# Tuning a minibinder against a DUF3775 protein

A tryptophan flanked by arginines marks one side of the binding site on this target, a DUF3775 domain-containing protein from Skermanella. Elsewhere, the site mixes charged residues with a nonpolar stretch of helix.

Target sequence: MDRKRWRKTMLDNLEIDQIERIAELSDECRQIRDTILNKTYQSDVDEEPNARGERNPSSFDSLEVVEAADDSGKYQRLRGMIADLSEDARIELRAVMWIGRGDFAAGDWGKAMAQADGAANLTVIDTIAEKADLHDYLMKGLYKLGLR

Starting 67-residue minibinder: SPRAIMLRLLFRTAIERKSGRDVDPDRDDGLDDPDFRRRMAAFAAADDALSNEQYDRVAAAIARLLQ

The two are predicted to dock like this:
Amino acid sequence: MDRKRWRKTMLDNLEIDQIERIAELSDECRQIRDTILNKTYQSDVDEEPNARGERNPSSFDSLEVVEAADDSGKYQRLRGMIADLSEDARIELRAVMWIGRGDFAAGDWGKAMAQADGAANLTVIDTIAEKADLHDYLMKGLYKLGLR
Amino acid sequence: SPRAIMLRLLFRTAIERKSGRDVDPDRDDGLDDPDFRRRMAAFAAADDALSNEQYDRVAAAIARLLQ
């Protein structure tokens, strides 16, 4: 009956749209990193004989360095979005993330919030931003909380 | 530095993919890995010393963790 009021009380400082935008940018960062790792692995097993020198130089050339720099720029934007949140909004973001990851059940929102509050102001921004699966955790958290 | 950040992110991704677990030092869950932290600190410390060739070798080594 009062599920919409309960939802609004849970996210007092963070909008669902902000969570979704953070999740999207995180997924873009992850896909780039996965592409780099997959490409580098294939290059190591690639035995092309026509490469100048003893191996295929194109697999580790300046293009991969440029891609790494571009992903770093996207990571800095993701980090910036999280850093621009208030401390209270970041506490909520972590609670959603941990519920999506399964550390807490959705009914344990208060416990997840207390845990996130106890860890505030450490390396929280980077800890959140560095999660490879942040998109999946946030989206699953929204689903489990009935907010999606 | 962009190189140090990228190597750290690649290493974290590769380890989490290989282990099937992630590391969250802000949770008191006992999954913290001191060897992982030591390797990450070494990557950060080496940033200004890496040539493009050394960066590529380190990135390739990280990618092999997925094997």

Every structure and outcome here is computed, so each verdict comes from a predicted interface and not from an experiment. Each candidate mutates the current lead, meaning the best binder so far.

## T13W

Thr13, in binder helix 1, hydrogen-bonds to target Arg33 and touches target Leu37 and Ala132. Should T13W go into affinity maturation?

No; it is predicted to undermine binding. The candidate cannot be placed reliably on the target. Tryptophan probably crowds a space suited to a small polar side chain.

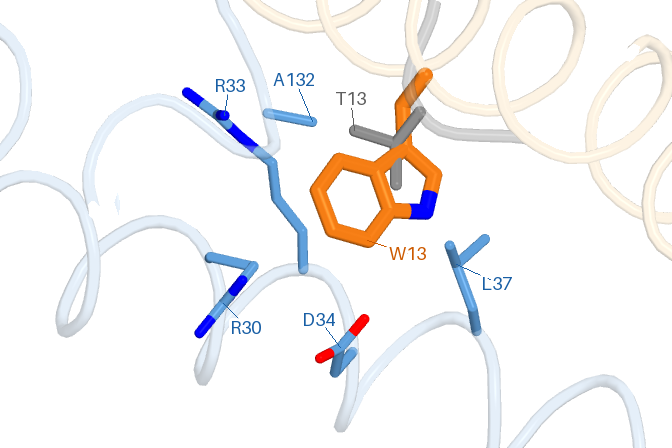
T13W near target Arg33, Leu37 and Ala132, with the old side chain gray, the new one orange and target residues blue. Throughout, dashed lines are the polar contacts of just the one model drawn; only those that persist from model to model count as bonds in the text.

## R17Y

Arg17, in binder helix 1, forms a salt bridge with target Asp34 but lies near the like charge of target Arg30. Would R17Y be a gain or a loss for predicted binding?

A loss, and the new contacts are uncertain. Giving up the salt bridge may cost more than relieving the repulsion saves.

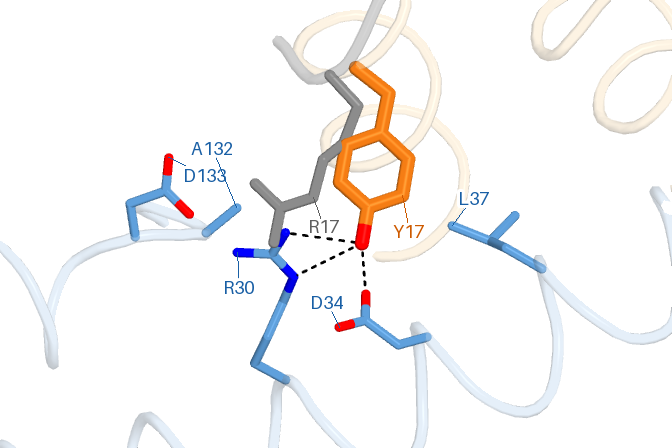
R17Y with target Arg30, Asp34 and Leu37.

## L10F

Leu10, in binder helix 1, nestles against target Arg33, Ile36 and Leu37. Does L10F reduce the modelled affinity?

Yes, it does, and no dependable arrangement emerges. Phenylalanine is also hydrophobic, so its size or flat shape is the likelier problem.

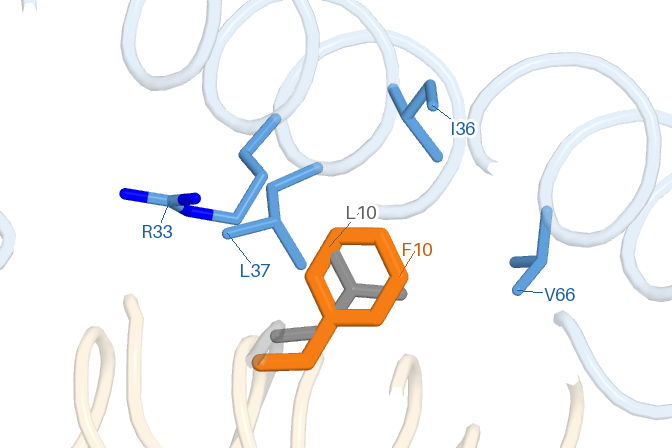
L10F with target Arg33, Ile36, Leu37 and Val66.

## L10M and A63F

Binder Leu10 shares target Leu37 with Ala63 of binder helix 3, which also meets target Thr40 and Tyr41. Should L10M and A63F advance together?

No; binding is expected to weaken, and the starting design remains the current lead. The complex is unresolved. Methionine may fit less snugly, or phenylalanine may be too bulky, but the pair does not separate these effects.

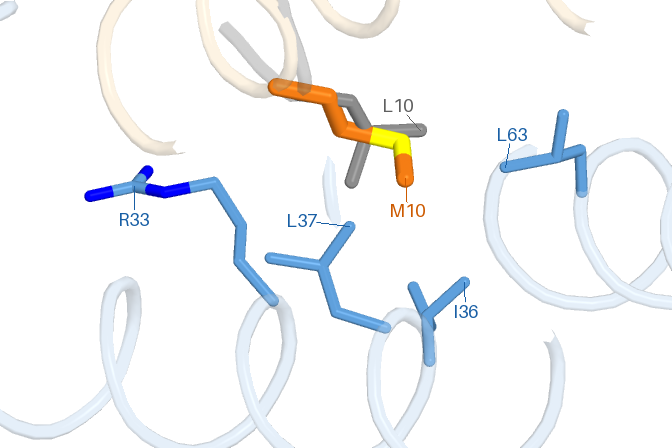
L10M with target Arg33, Ile36, Leu37 and Leu63.

## E16Y and D56E

Glu16, in binder helix 1, only grazes target Lys131 and Ala132. Asp56, in binder helix 3, touches target Phe60 near the like charge of target Glu64. Would E16Y with D56E be a gain or a loss?

A predicted gain in binding, and this candidate becomes the current lead. Tyr16 lies against target Ala132 and Asp133, hydrogen-bonding to the latter. Glu56 still touches target Phe60 without the close repulsion. Binder Thr13 and Ala14 add packing, although binder Asp22 loses its salt bridge to target Lys131. Either mutation, or both, could be responsible.

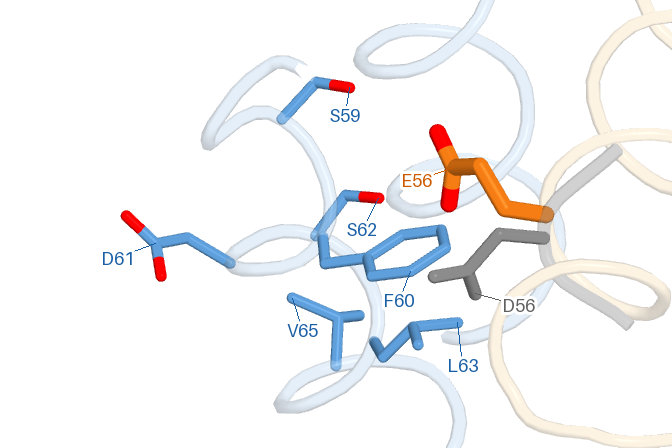
D56E with target Ser59, Phe60 and Leu63.

## R27V

Arg27, in the binder's loop, rests against target Trp98, Phe104 and Gln115 and pairs with target Asp103, though target Arg101 is close. Does R27V lower the computed affinity?

Yes, it lowers it, leaving the binder's placement in doubt. Valine presumably lacks both the reach to cover the aromatic rings and the charge to pair with the aspartate.

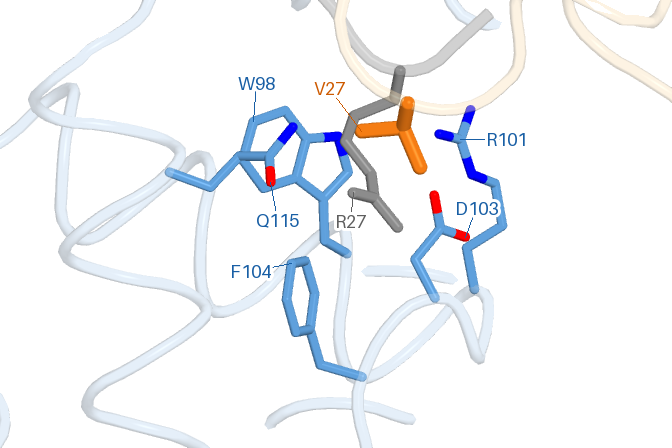
R27V with target Trp98, Asp103 and Phe104.

## D26G

Asp26, in the same loop, forms a salt bridge with target Arg94, touches target Ala119 and shares a backbone hydrogen bond with target Gln115. Is D26G worth carrying forward?

No; the prediction is weaker binding. Gly26 makes no lasting contact with the target. Losing the charge pair probably matters, and glycine may also loosen the loop.

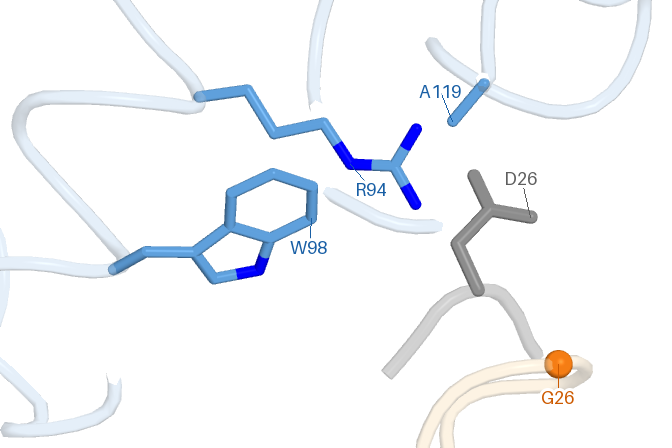
D26G with target Arg94, Trp98 and Ala119.

## D22F and L66A

The binder's loop residue Asp22 touches target Lys131 and hydrogen-bonds to target Tyr137, while Leu66 in binder helix 3 covers target Leu37. Would D22F with L66A help or hurt predicted binding?

It hurts greatly, and no trustworthy complex appears. Phenylalanine cannot make that hydrogen bond and alanine offers less nonpolar surface, so both may contribute.

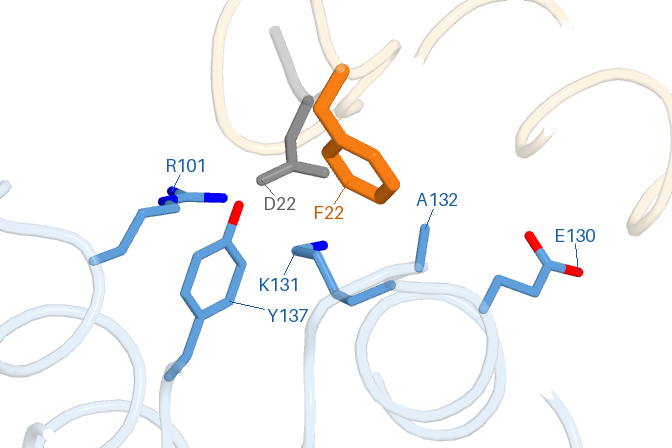
D22F with target Arg101, Lys131 and Tyr137.

## L10V and R27E

Binder Leu10 sits against target Ile36 and Leu37, and binder Arg27 pairs with target Asp103. Do L10V and R27E reduce the expected affinity?

Yes, they do. The new geometry is uncertain, but glutamate would face a like charge, and valine may fall short of the surface that leucine reaches.

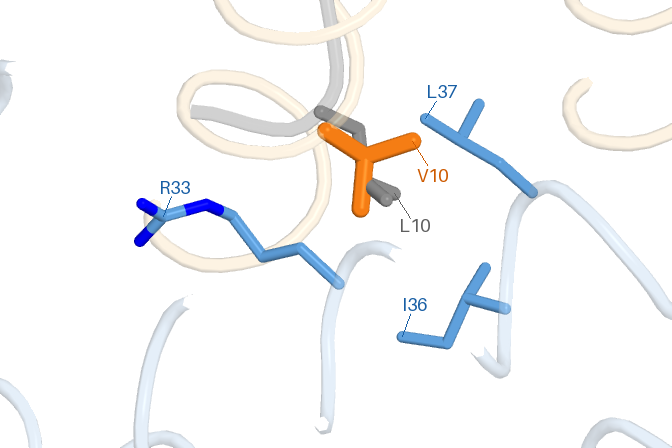
L10V with target Arg33, Ile36 and Leu37.

## L9Y and D22Q

Leu9, in binder helix 1, fits among target Arg33, Tyr75 and Glu130, while binder Asp22 hydrogen-bonds to target Tyr137. Should L9Y and D22Q join the design?

No; modelled binding falls sharply, with no reliable placement. Both side chains grow, which could disturb closely fitted positions, though neither can be blamed alone.

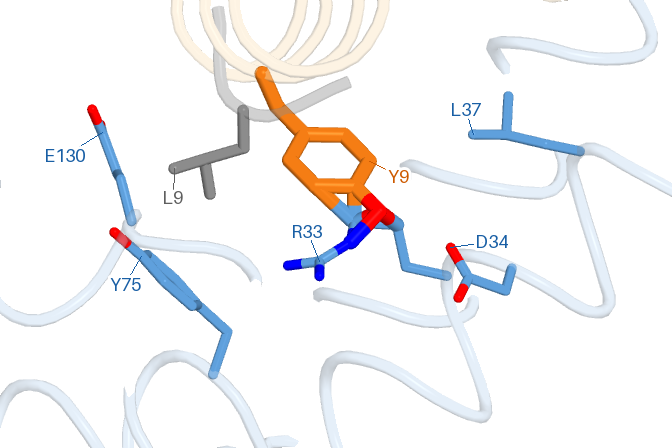
L9Y with target Arg33, Tyr75 and Glu130.

## S51A

Ser51, in binder helix 2, has no persistent contact with the target. Would S51A be a gain or a loss?

A large predicted gain in binding, so S51A joins E16Y and D56E in the current lead. Ala51 also stays off the target. Binder Ile62 now meets target Tyr41, while binder Thr13, Ala14 and Ala63 shed some packing. These contacts do not explain the gain. Alanine favors helices more than serine does, so it may steady the binder's fold.

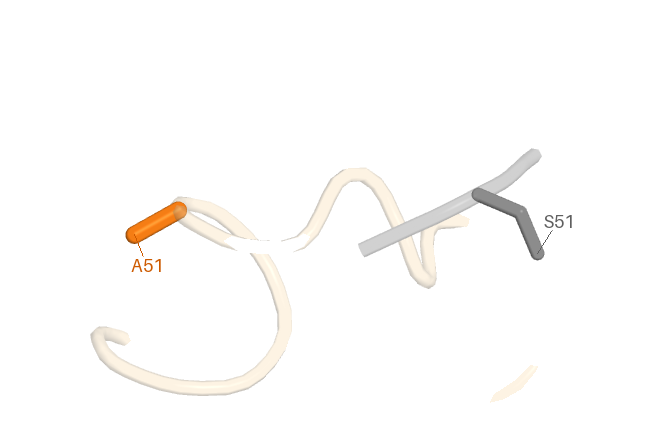
S51A, with the old binder laid onto the new pose.

## A59V

Ala59, in binder helix 3, just brushes target Tyr41. Does A59V reduce the predicted affinity?

No, it leaves it about as is, and the mutation is not kept. Val59 reaches target Ser59 and Leu63, and binder Leu7 and Leu10 meet target Val66. Extra contact in this region apparently adds little.

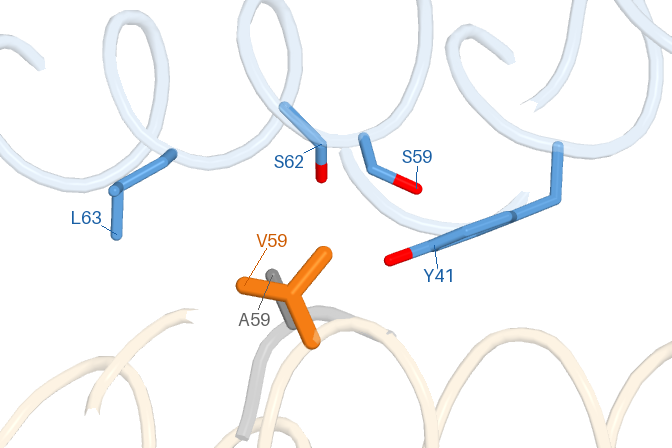
A59V with target Tyr41, Ser59 and Leu63.

## R8Y and R27F

Arg8, in binder helix 1, forms a salt bridge with target Glu130, as binder Arg27 does with target Asp103. Should R8Y and R27F go forward?

No; they are predicted to undermine binding severely. Their contacts cannot be assigned with confidence, but aromatic rings seem poor substitutes for this pair of positive charges.

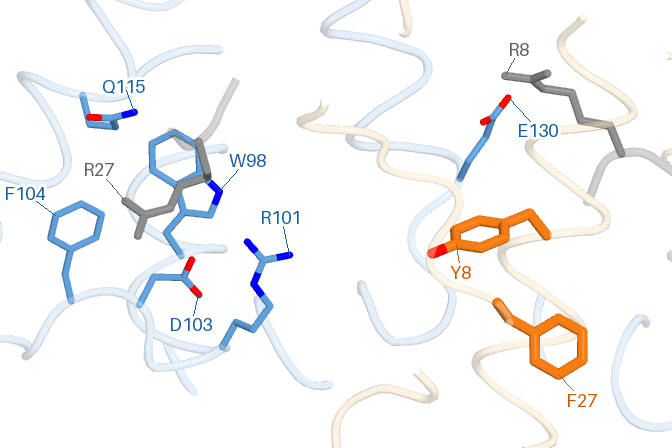
R27F and R8Y laid onto the earlier design's pose, with target Trp98, Asp103, Phe104 and Glu130.

## Y16R and D24E

Binder Tyr16 hydrogen-bonds to target Asp133. Asp24, in the binder's loop, pairs with target Arg94 and hydrogen-bonds to target Trp98. Would Y16R with D24E be a gain or a loss?

A large loss in computed binding, with no clear docking arrangement. Arginine may miss the ring's packing, or glutamate's extra carbon may misplace the loop's charge.

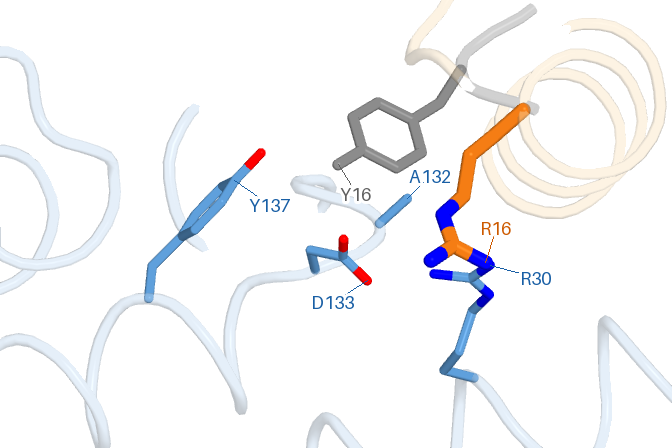
Y16R laid onto the earlier design's pose, with target Arg30, Ala132 and Asp133.

## R3L and A63E

Arg3, in binder helix 1, has no regular partner on the target, while binder Ala63 touches target Tyr41. Do R3L and A63E reduce the modelled affinity?

No, it stays about level, and the current lead stands. Leu3 meets target Leu63, Val66 and Glu67, whereas binder Glu63 approaches the like charge of target Asp44. The effects may cancel, or both may be small.

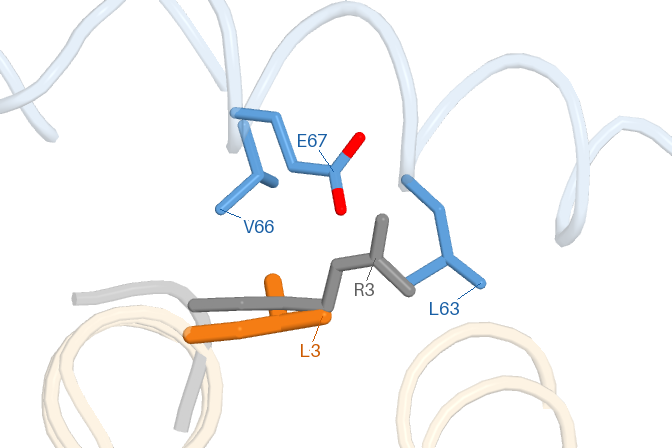
R3L with target Leu63, Val66 and Glu67.

## A60E

Ala60, in binder helix 3, makes no sustained target contact. Should A60E go into affinity maturation?

It is optional; predicted binding seems unaffected, and it is left out. Glu60 touches target Ser59. Small changes elsewhere may balance: binder Arg12 gains a hydrogen bond to the backbone of target Glu130, while binder Leu66 leaves target Leu37.

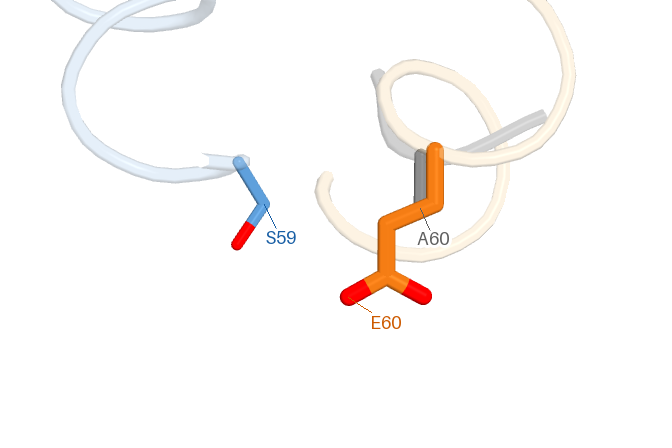
A60E with target Ser59.

## R8Y and D22N

In the current lead, Arg8 pairs with target Glu130, and Asp22 pairs with target Arg101 while hydrogen-bonding to target Tyr137. Would R8Y with D22N be a gain or a loss?

A large predicted loss of binding, and the binder shifts. Tyr8 hydrogen-bonds to target Glu130, but Asn22 keeps no stable contact. Binder Val23 lets go of target Lys131, and binder Asp24 loses its bonds to target Arg94 and Trp98. This suggests that Asp22's charge helps seat the loop, although D22N is not tested alone.

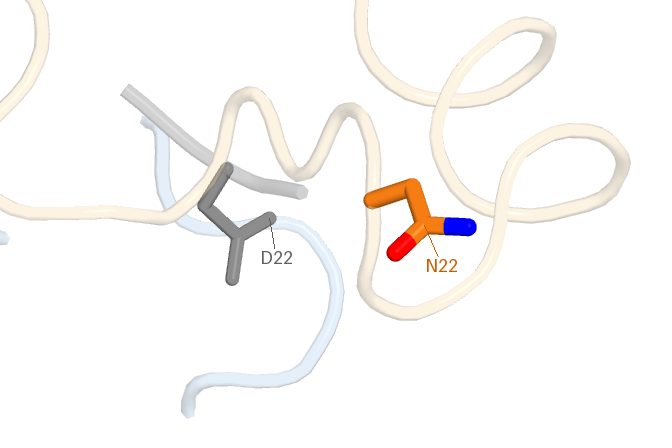
D22N, with the old binder laid onto the new pose.

## The resulting design

The best design carries E16Y, D56E and S51A. Its interface is confidently modelled, and it is predicted to bind far better than the start.

Final sequence: SPRAIMLRLLFRTAIYRKSGRDVDPDRDDGLDDPDFRRRMAAFAAADDALANEQYERVAAAIARLLQ

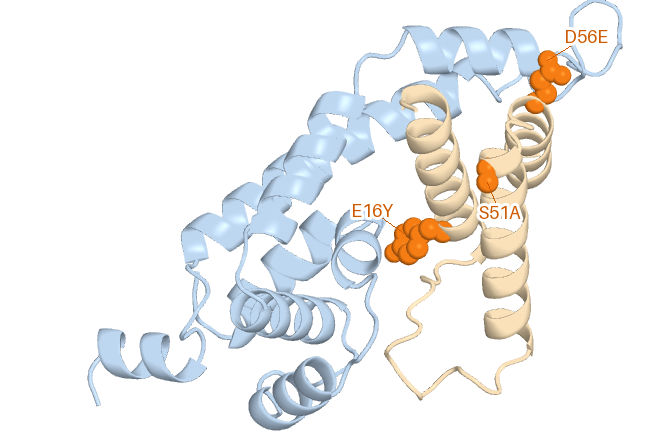
The final complex, with the target pale blue, the binder pale orange and the E16Y, D56E and S51A side chains as orange spheres.

## What this target wants

Along binder helix 1, the predictions favor modest side chains against target Arg33 and Leu37: leucine at 10, threonine at 13 and, less certainly, leucine at 9. Around them, they favor binder Arg17 facing target Asp34 and, on evidence from paired mutations, binder Arg8 facing target Glu130 and binder Tyr16 reaching target Asp133.

In the loop, they favor matched charges. Binder Asp22, Asp24 and Asp26 face the patch formed by target Arg94, Trp98 and Arg101, while binder Arg27 lies across target Trp98 and Phe104 and pairs with target Asp103. Single mutations support positions 26 and 27, whereas the case for 22 and 24 rests on pairs.

Away from the interface, the predictions strongly favor alanine over serine at binder position 51. Binder helix 3 covers target Tyr41 with nonpolar residues at 62, 63 and 66, but added contacts from 59 or 60 bring no clear benefit. The changes they disfavor are aromatic bulk at binder positions 10 and 13 and the removal of charges that already have partners on the target.